# Designing a nanobody against an archaeal thioredoxin-like protein

The target was a thioredoxin-like fold domain-containing protein from Archaea.

Target sequence: MKIQLFTQRECAKCPPAKEIVNQLNTEHGIDMVEFDVETVDGMAEAAYYGILSTPSVVLVDGVGDEIISWRGVSPDKAKIVSLLRENQ

Starting nanobody, numbered sequentially along the chain: EVQLVESGGGLVQPGGSLRLSCAASGRTFDIGAMGWFRQAPGQEREFVALIFLRGDFTDYSDSAKGRFTISRDNAKNTVYLQMNSLKPEDTGVYFCAAADARPPGSVYWGQGTQVTVSS

Backbone model:
């Protein structure tokens, strides 16, 4: 499982989402990648997962298929932890 | 394939306005986002504006905020950049980019249109 975090440079709602994703990475060891939609690569990834707002978080499996997402809102930490425990 | 054709560039005085167009053709159904990037001589391409085509989200660089507006005409598969209050530092080649929502994600580029802001 991997967390994809979609942000932009001036994003008032992004700091809470970044904090949650950072906690998941440090406390539970889940891999994470942040995509800045203001870059070419971030724009392409956002288009692929149908991202329409920031912050958005997509939890993906080993082949990149979406398991669950939070779009325009911070992710649910407890739900992600629950999903990690189910796949152990 | 997707082809992108920019137009609307030119020479304009400081404080002037230009409207850039980017017409998309080919397999355009799966384009999820379009944007504008610009490049001055000897510089890297820099982000100017972005629009997600399946929603209302737009985004601008700090230098573009308040002066530039990105918009779309879905019937024409065309994205516009309205540039107001132009400054000499806005001079450069403006490139349209389109991001494909299909695997593998692809980015298509136009050939660019020159914008020159000079007295």
């Amino acid at each position: 499982m991997k967390i994809q975090l979609f942000t932009q440079r001036e994003c008032a709602k992004c700091p809470p989402a970044k904090e949650i994703v950072n906690q998941l990475n440090t406390e539970h060891g889940i891999d994470m990648v942040e995509f800045d939609v203001e870059t070419v690569d971030g724009m392409a990834e956002a288009a692929y997962y149908g991202i329409l707002s920031t912050p958005s978080v997509v939890l993906v499996d080993g082949v990149g298929d979406e398991i669950i997402s939070w779009r325009g809102v911070s992710p649910d930490k407890a739900k992600i932890v629950s999903l990690l425990r189910e796949n152990q | 394939e997707v082809q992108l054709v920019e137009s609307g560039g030119g020479l304009v005085q400081p404080g002037g306005s230009l409207r850039l167009s980017c017409a998309a053709s080919g397999r355009t159904f799966d384009i999820g986002a379009m944007g504008w990037f610009r490049q001055a001589p000897g510089q890297e391409r820099e982000f100017v504006a972005l629009i997600f085509l399946r929603g209302d989200f737009t985004d601008y660089s700090d230098s573009a905020k308040g002066r530039f507006t990105i918009s779309r005409d879905n019937a024409k598969n065309t994205v516009y950049l309205q540039m107001n209050s132009l400054k000499p530092e806005d001079t450069g080649v403006y490139f349209c980019a389109a991001a494909d929502a299909r695997p593998p994600g692809s980015v298509y580029w136009g050939q660019g249109t020159q914008v020159t802001v000079s007295s």

The structures and binding effects that follow were computed, so take them as plausible estimates, with no measurement behind them.

## 1. P103R

Let's begin in the nanobody's CDR3, where P103 rested against the target's Y48. With P103R, the design was predicted to bind better, and it became the current lead.

The arginine itself only grazed Y48, while its neighbour in the loop, P104, now lay against that ring. Proline restricts the backbone, so removing one may have let the loop settle more comfortably.

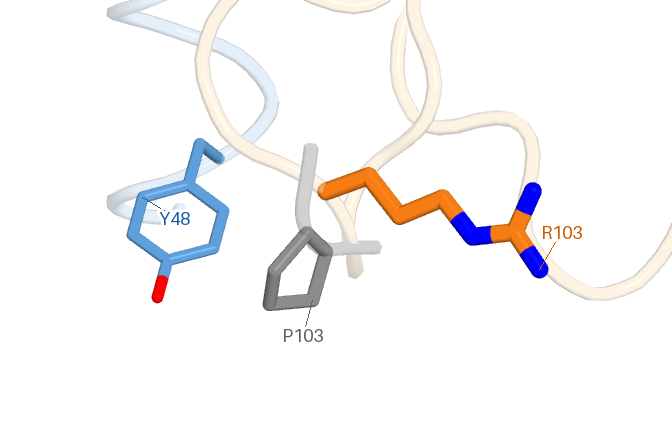
P103R beside Y48, with the old side chain in gray, the new one in orange and the target's residues in blue. Here and below, any dashes link polar atoms that lie close in one sampled model; the discussion ignores those that don't recur across predictions.

## 2. G32F+V107W

This step brought in two large aromatic side chains. G32, in CDR1, had only brushed the target's A47, and V107, in CDR3, sat against the target's V40. Predicted affinity decreased sharply, and the current lead stayed.

The complex could no longer be modelled reliably, so there were no new contacts to interpret. Crowding is a reasonable guess, though we cannot say which substitution was responsible.

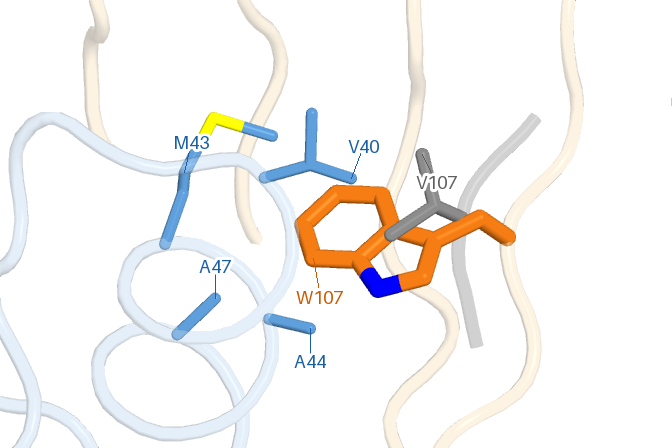
V107W, shown with the target's V40, M43, A44 and A47.

## 3. P104R

Now back to P104, the CDR3 proline that had come to lie against the target's Y48. Changing it to arginine was predicted to be helpful, and P104R joined P103R in the current lead.

R104 kept the Y48 contact, reached the target's Y49 and formed a salt bridge with its E45. Arginine probably suits this stretch of helix because its long stem can lie along tyrosine rings while its tip pairs with an acid. That apparently outweighed having the target's positive K2 nearby.

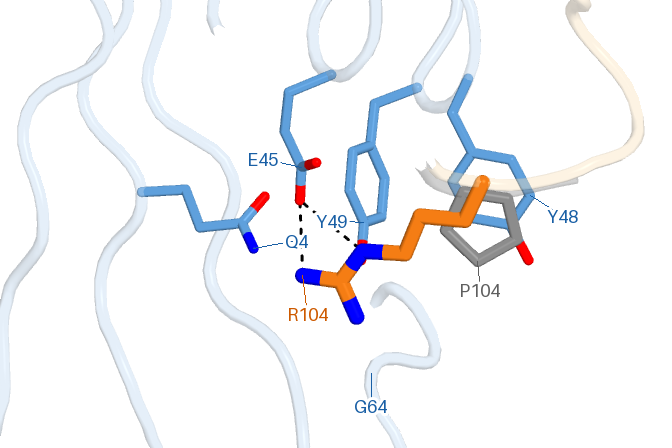
P104R near the target's E45, Y48 and Y49.

## 4. F52R

In CDR2, F52 lay against a hydrophobic patch formed by the target's A46, I51 and L52. The F52R variant was predicted to bind far worse and was set aside.

The arginine made a hydrogen bond to the backbone of I51 and still touched L52, but it lost A46. The nanobody's L50 and F57 gave up contacts too. A hydrogen bond was likely poor compensation for removing a ring from a greasy surface and putting a charge there.

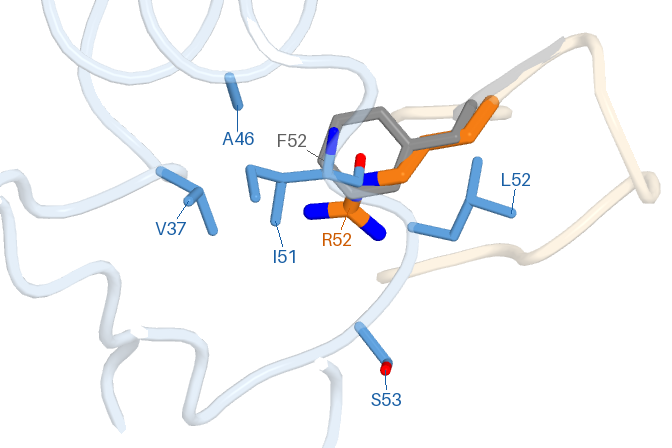
F52R among the target's V37, A46, I51 and L52.

## 5. A33I

A33, a small CDR1 residue, touched the target's M43. Enlarging it to isoleucine was predicted to be very harmful, so the current lead kept alanine.

I33 actually reached more of the target, adding A46 and A47. But look at the surrounding nanobody residues: although V107 gained contacts, L50 lost M43, F52 lost A46 and F57 lost Q8. In this design, the extra bulk may have come at the expense of the CDR2 fit.

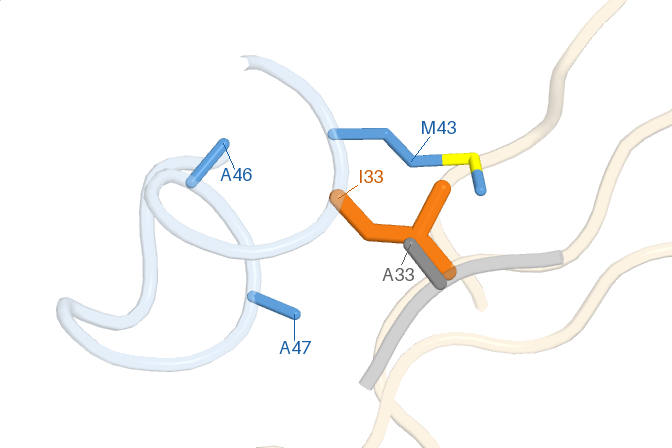
A33I facing the target's M43, A46 and A47.

## 6. R102N

R102, in CDR3, made only glancing contact with the target's Y48. R102N was predicted to be harmless, with affinity about unchanged, and the current lead was retained.

Asparagine was just as loosely associated with Y48. This position presumably lay at the fringe of the interface, where neither length nor positive charge mattered much.

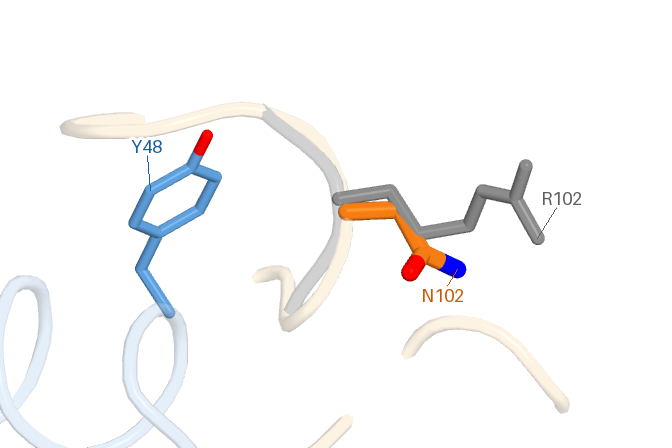
R102N next to the target's Y48.

## 7. F52V

Here the nanobody's F52, with its contacts to the target's A46, I51 and L52, gave way to a smaller hydrophobic residue. Predicted affinity decreased, and F52V was dropped.

Valine held on to L52 alone. It carried no charge, which may be why the penalty was milder than with arginine, but it was apparently too short to cover the patch. Together, the two substitutions suggested that both size and hydrophobicity counted here.

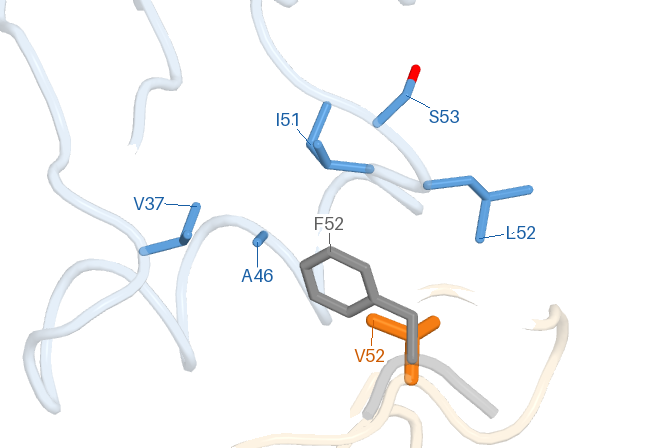
F52V with the target's A46, I51 and L52.

## 8. G32S+A101V

Both of these positions were at the edge of the interface. G32 in CDR1 skimmed the target's A47, and A101 in CDR3 skimmed A47 and Y48. The pair was predicted to bind much worse, and neither substitution was kept.

Serine and valine made the same faint contacts as before, so the contacts did not explain the loss. Loop shape might have mattered, since glycine allows backbone angles that other residues resist, but the two effects could not be separated.

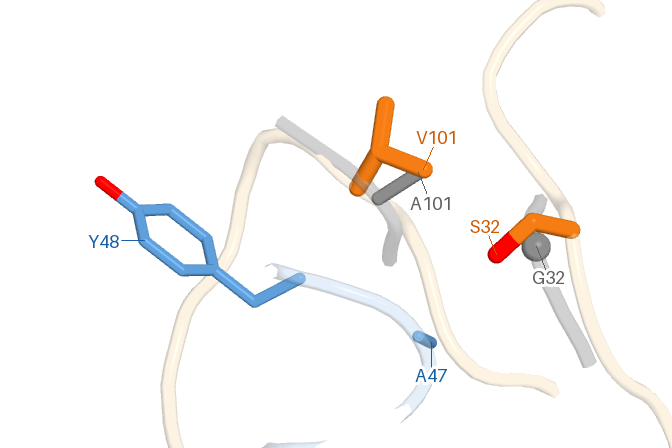
G32S+A101V near the target's A47 and Y48.

## 9. F57R

Another CDR2 phenylalanine, F57, leaned on the target's loop residues Q8, L52 and S53. With arginine in its place, predicted affinity decreased steeply, leaving the current lead as it was.

R57 stayed against L52 and S53, and it made hydrogen bonds to Q8 and the backbone of L52. Meanwhile, the nanobody's L50 lost the target's V37, and F52 lost I51. The hydrophobic ring may have supported those neighbours in a way that a flexible, charged side chain could not.

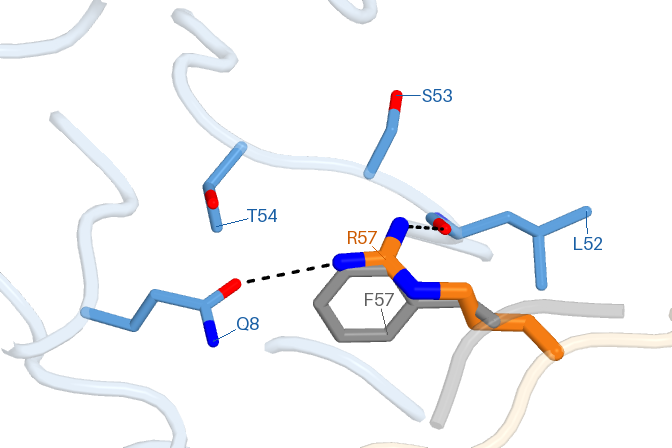
F57R alongside the target's Q8, L52 and S53.

## 10. R104E

This step reversed the charge at R104, the CDR3 residue that paired with the target's E45 and lay along Y48 and Y49. R104E was predicted to be harmful, and the arginine stayed.

Glutamate still touched E45 and Y48, but the salt bridge and the Y49 contact were gone. It also placed a negative charge beside E45. That supported the idea that charge pairing was part of arginine's advantage.

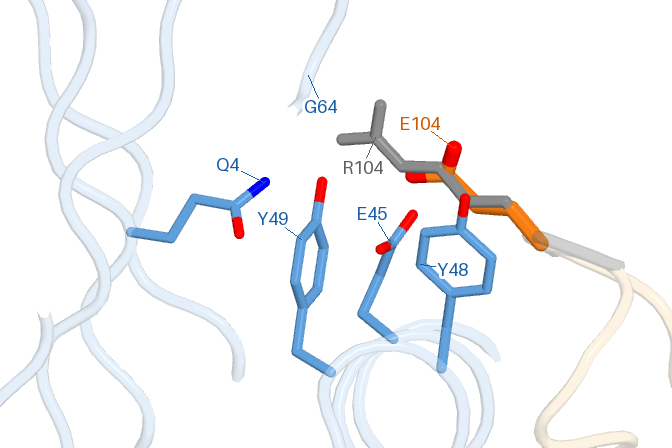
R104E beside the target's E45, Y48 and Y49.

## 11. G35L

At the end of CDR1, G35 was only just in contact with the target's M43. The leucine variant was predicted to bind far worse and went no further.

L35 pressed against M43, and the nanobody's F52 now touched it too, but the framework residue F37 lost its hold on that methionine. The glycine had probably left room for M43, and filling that room disturbed how it was seated.

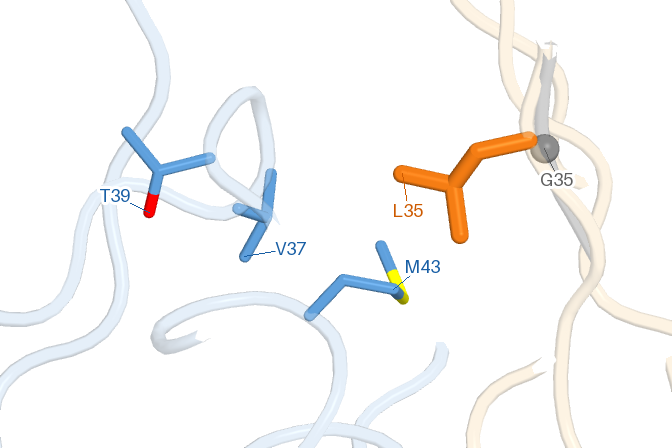
G35L with the target's V37, T39 and M43.

## 12. R104L+G105M

Next, two adjacent CDR3 residues became hydrophobic. R104 had its salt bridge to the target's E45 and its contacts with Y48 and Y49, while G105 brushed A44. Predicted affinity decreased by a large margin, and the current lead stood.

L104 touched E45 and Y48 but lost Y49 and the salt bridge, and M105 lay against the target's acidic D41. Farther away, the nanobody's D62 lost a salt bridge with the target's R9. Losing charge pairs likely hurt, although replacing the flexible glycine could have contributed too.

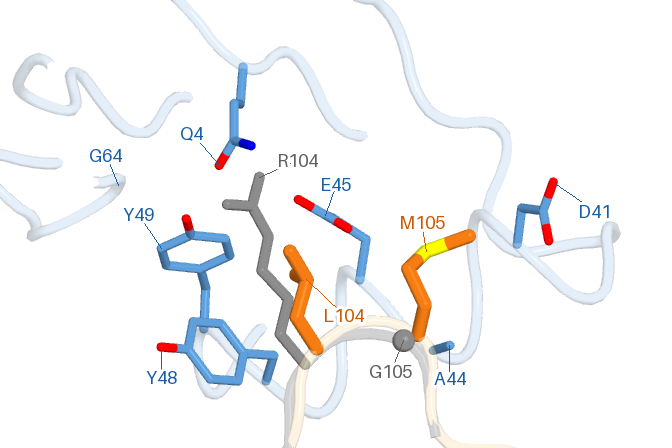
R104L+G105M near the target's D41, A44, E45, Y48 and Y49.

## 13. G55N+S106T

These substitutions fell in different loops. G55 in CDR2 lightly touched the target's L52, and S106 in CDR3 had no consistent contact with the target. Together they were predicted to be helpful, and both entered the current lead.

N55 lay against L52 and made a hydrogen bond to its backbone. The nanobody's R54 also moved onto L52, while F57 eased away from L52 and Q8, and L50 lost M43. T106 still had no lasting contact. The new hydrogen bond, made with F52 still in place, was an appealing explanation, but neither substitution was tested alone.

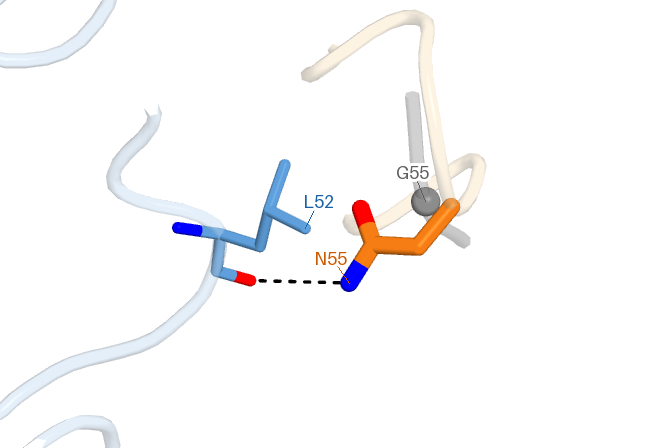
G55N beside the target's L52.

## 14. F57H

By this point, the nanobody's F57 only grazed the target's Q8 and L52. Swapping it for histidine gave a design predicted to bind worse, so phenylalanine remained.

H57 kept just a faint contact with L52, and the nanobody's F52 lost a contact with the target's V37. As with F57R, a more polar residue here came with a loss at F52, hinting that F57 helped organize CDR2 even when it had little direct contact.

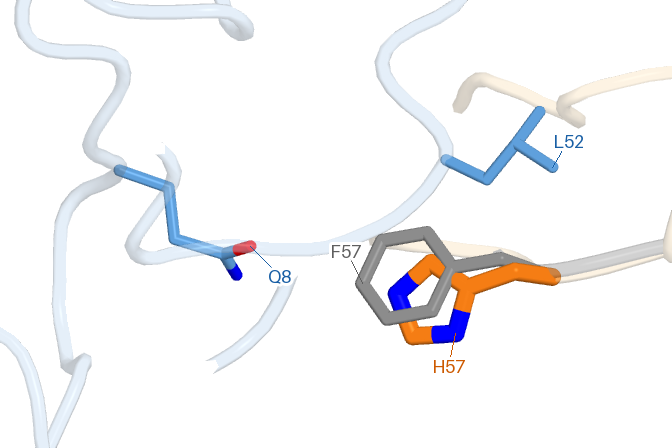
F57H near the target's Q8 and L52.

## 15. A33I+F52R

Two earlier substitutions were now combined in the current lead. There, A33 touched the target's M43, and F52 covered V37, A46, I51 and L52. The combination was predicted to be harmful and was not carried forward.

I33 again extended to A46 and A47, while R52 bonded to the backbone of I51 and touched L52. The nanobody also lost the N55 hydrogen bond and the contact between L50 and the target's V37. Isoleucine apparently could not make up for the missing ring.

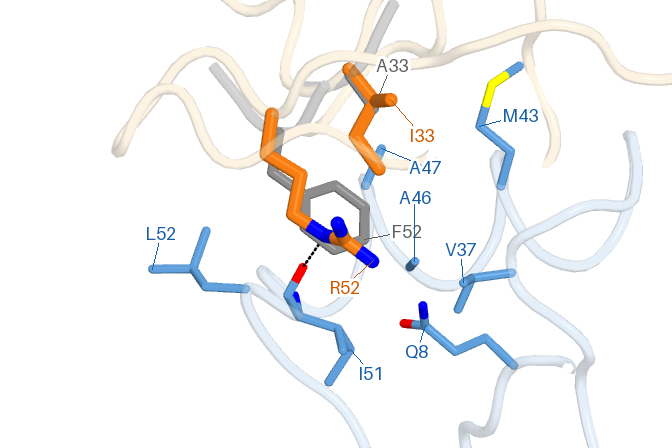
A33I+F52R among the target's V37, M43, A46, A47, I51 and L52.

## 16. A33I

Then A33I was tried by itself, again replacing the alanine that touched the target's M43, now with N55 and T106 present. This time it was predicted to be harmless, binding about as well as the current lead, which was kept.

I33 added A46 and A47, and the nanobody's V107 gained M43, but F52 lost V37 and A46. Gains and losses may simply have balanced. The contrast with step 5 suggested that the cost of bulk here depended on the rest of the design. The result also pointed to F52R as the likely liability in step 15.

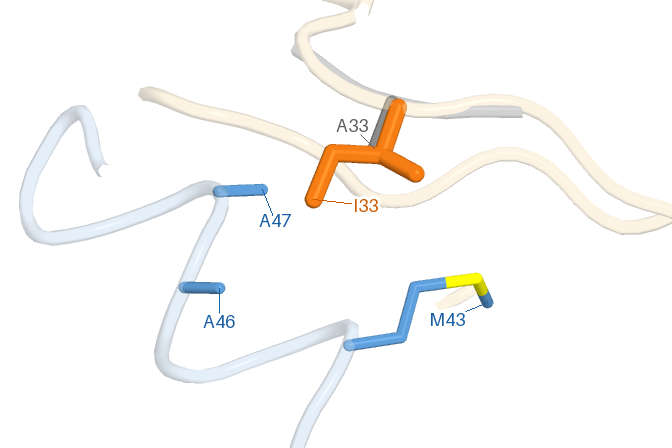
A33I with the target's M43, A46 and A47.

## What this target wants

The best design came from step 13. It carried G55N, P103R, P104R and S106T, had a confidently modelled interface, and was predicted to bind far better than the starting nanobody.

Final sequence: EVQLVESGGGLVQPGGSLRLSCAASGRTFDIGAMGWFRQAPGQEREFVALIFLRNDFTDYSDSAKGRFTISRDNAKNTVYLQMNSLKPEDTGVYFCAAADARRRGTVYWGQGTQVTVSS

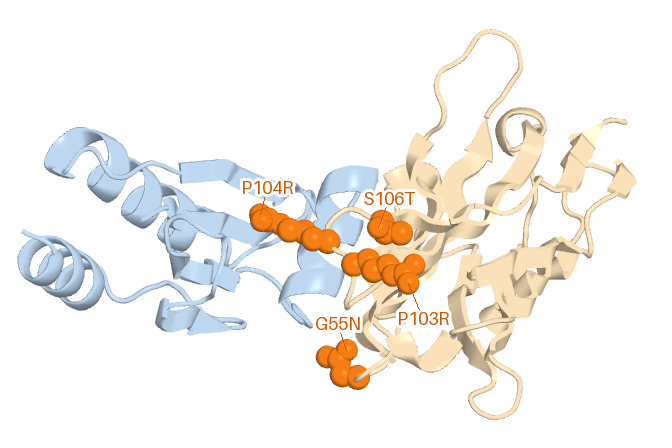
The final complex, with the target in pale blue, the nanobody in pale orange and the side chains that differ from the start as orange spheres.

So what should you take away? The predictions favor hydrophobic cover for the target's V40, M43 and A44, supplied by the nanobody's A33, F37, A99, V107 and W109. Most of these were never varied, so their role is inferred from contacts. Beside them, the predictions favor a large hydrophobic ring at nanobody position 52, spanning the target's V37, A46, I51 and L52, with phenylalanine at 57 as likely support.

Around that core, they favor well-placed polar groups. The nanobody's R104 pairs with the target's E45, lies along Y48 and, in the final model, hydrogen-bonds to Y49. N55 bonds to the backbone of the target's L52, though its predicted benefit was seen only alongside T106. Position 103 did better as arginine than as proline, and 102 tolerated asparagine.

The predictions argue against arginine or valine at nanobody position 52, polar replacements at 57, an acid at 104 and bulk at 35, while isoleucine at 33 was neutral at best. Be cautious with G32, A101, G105 and V107, which were changed only in pairs that fared badly. Above all, the predictions favor new contacts that leave the hydrophobic core intact.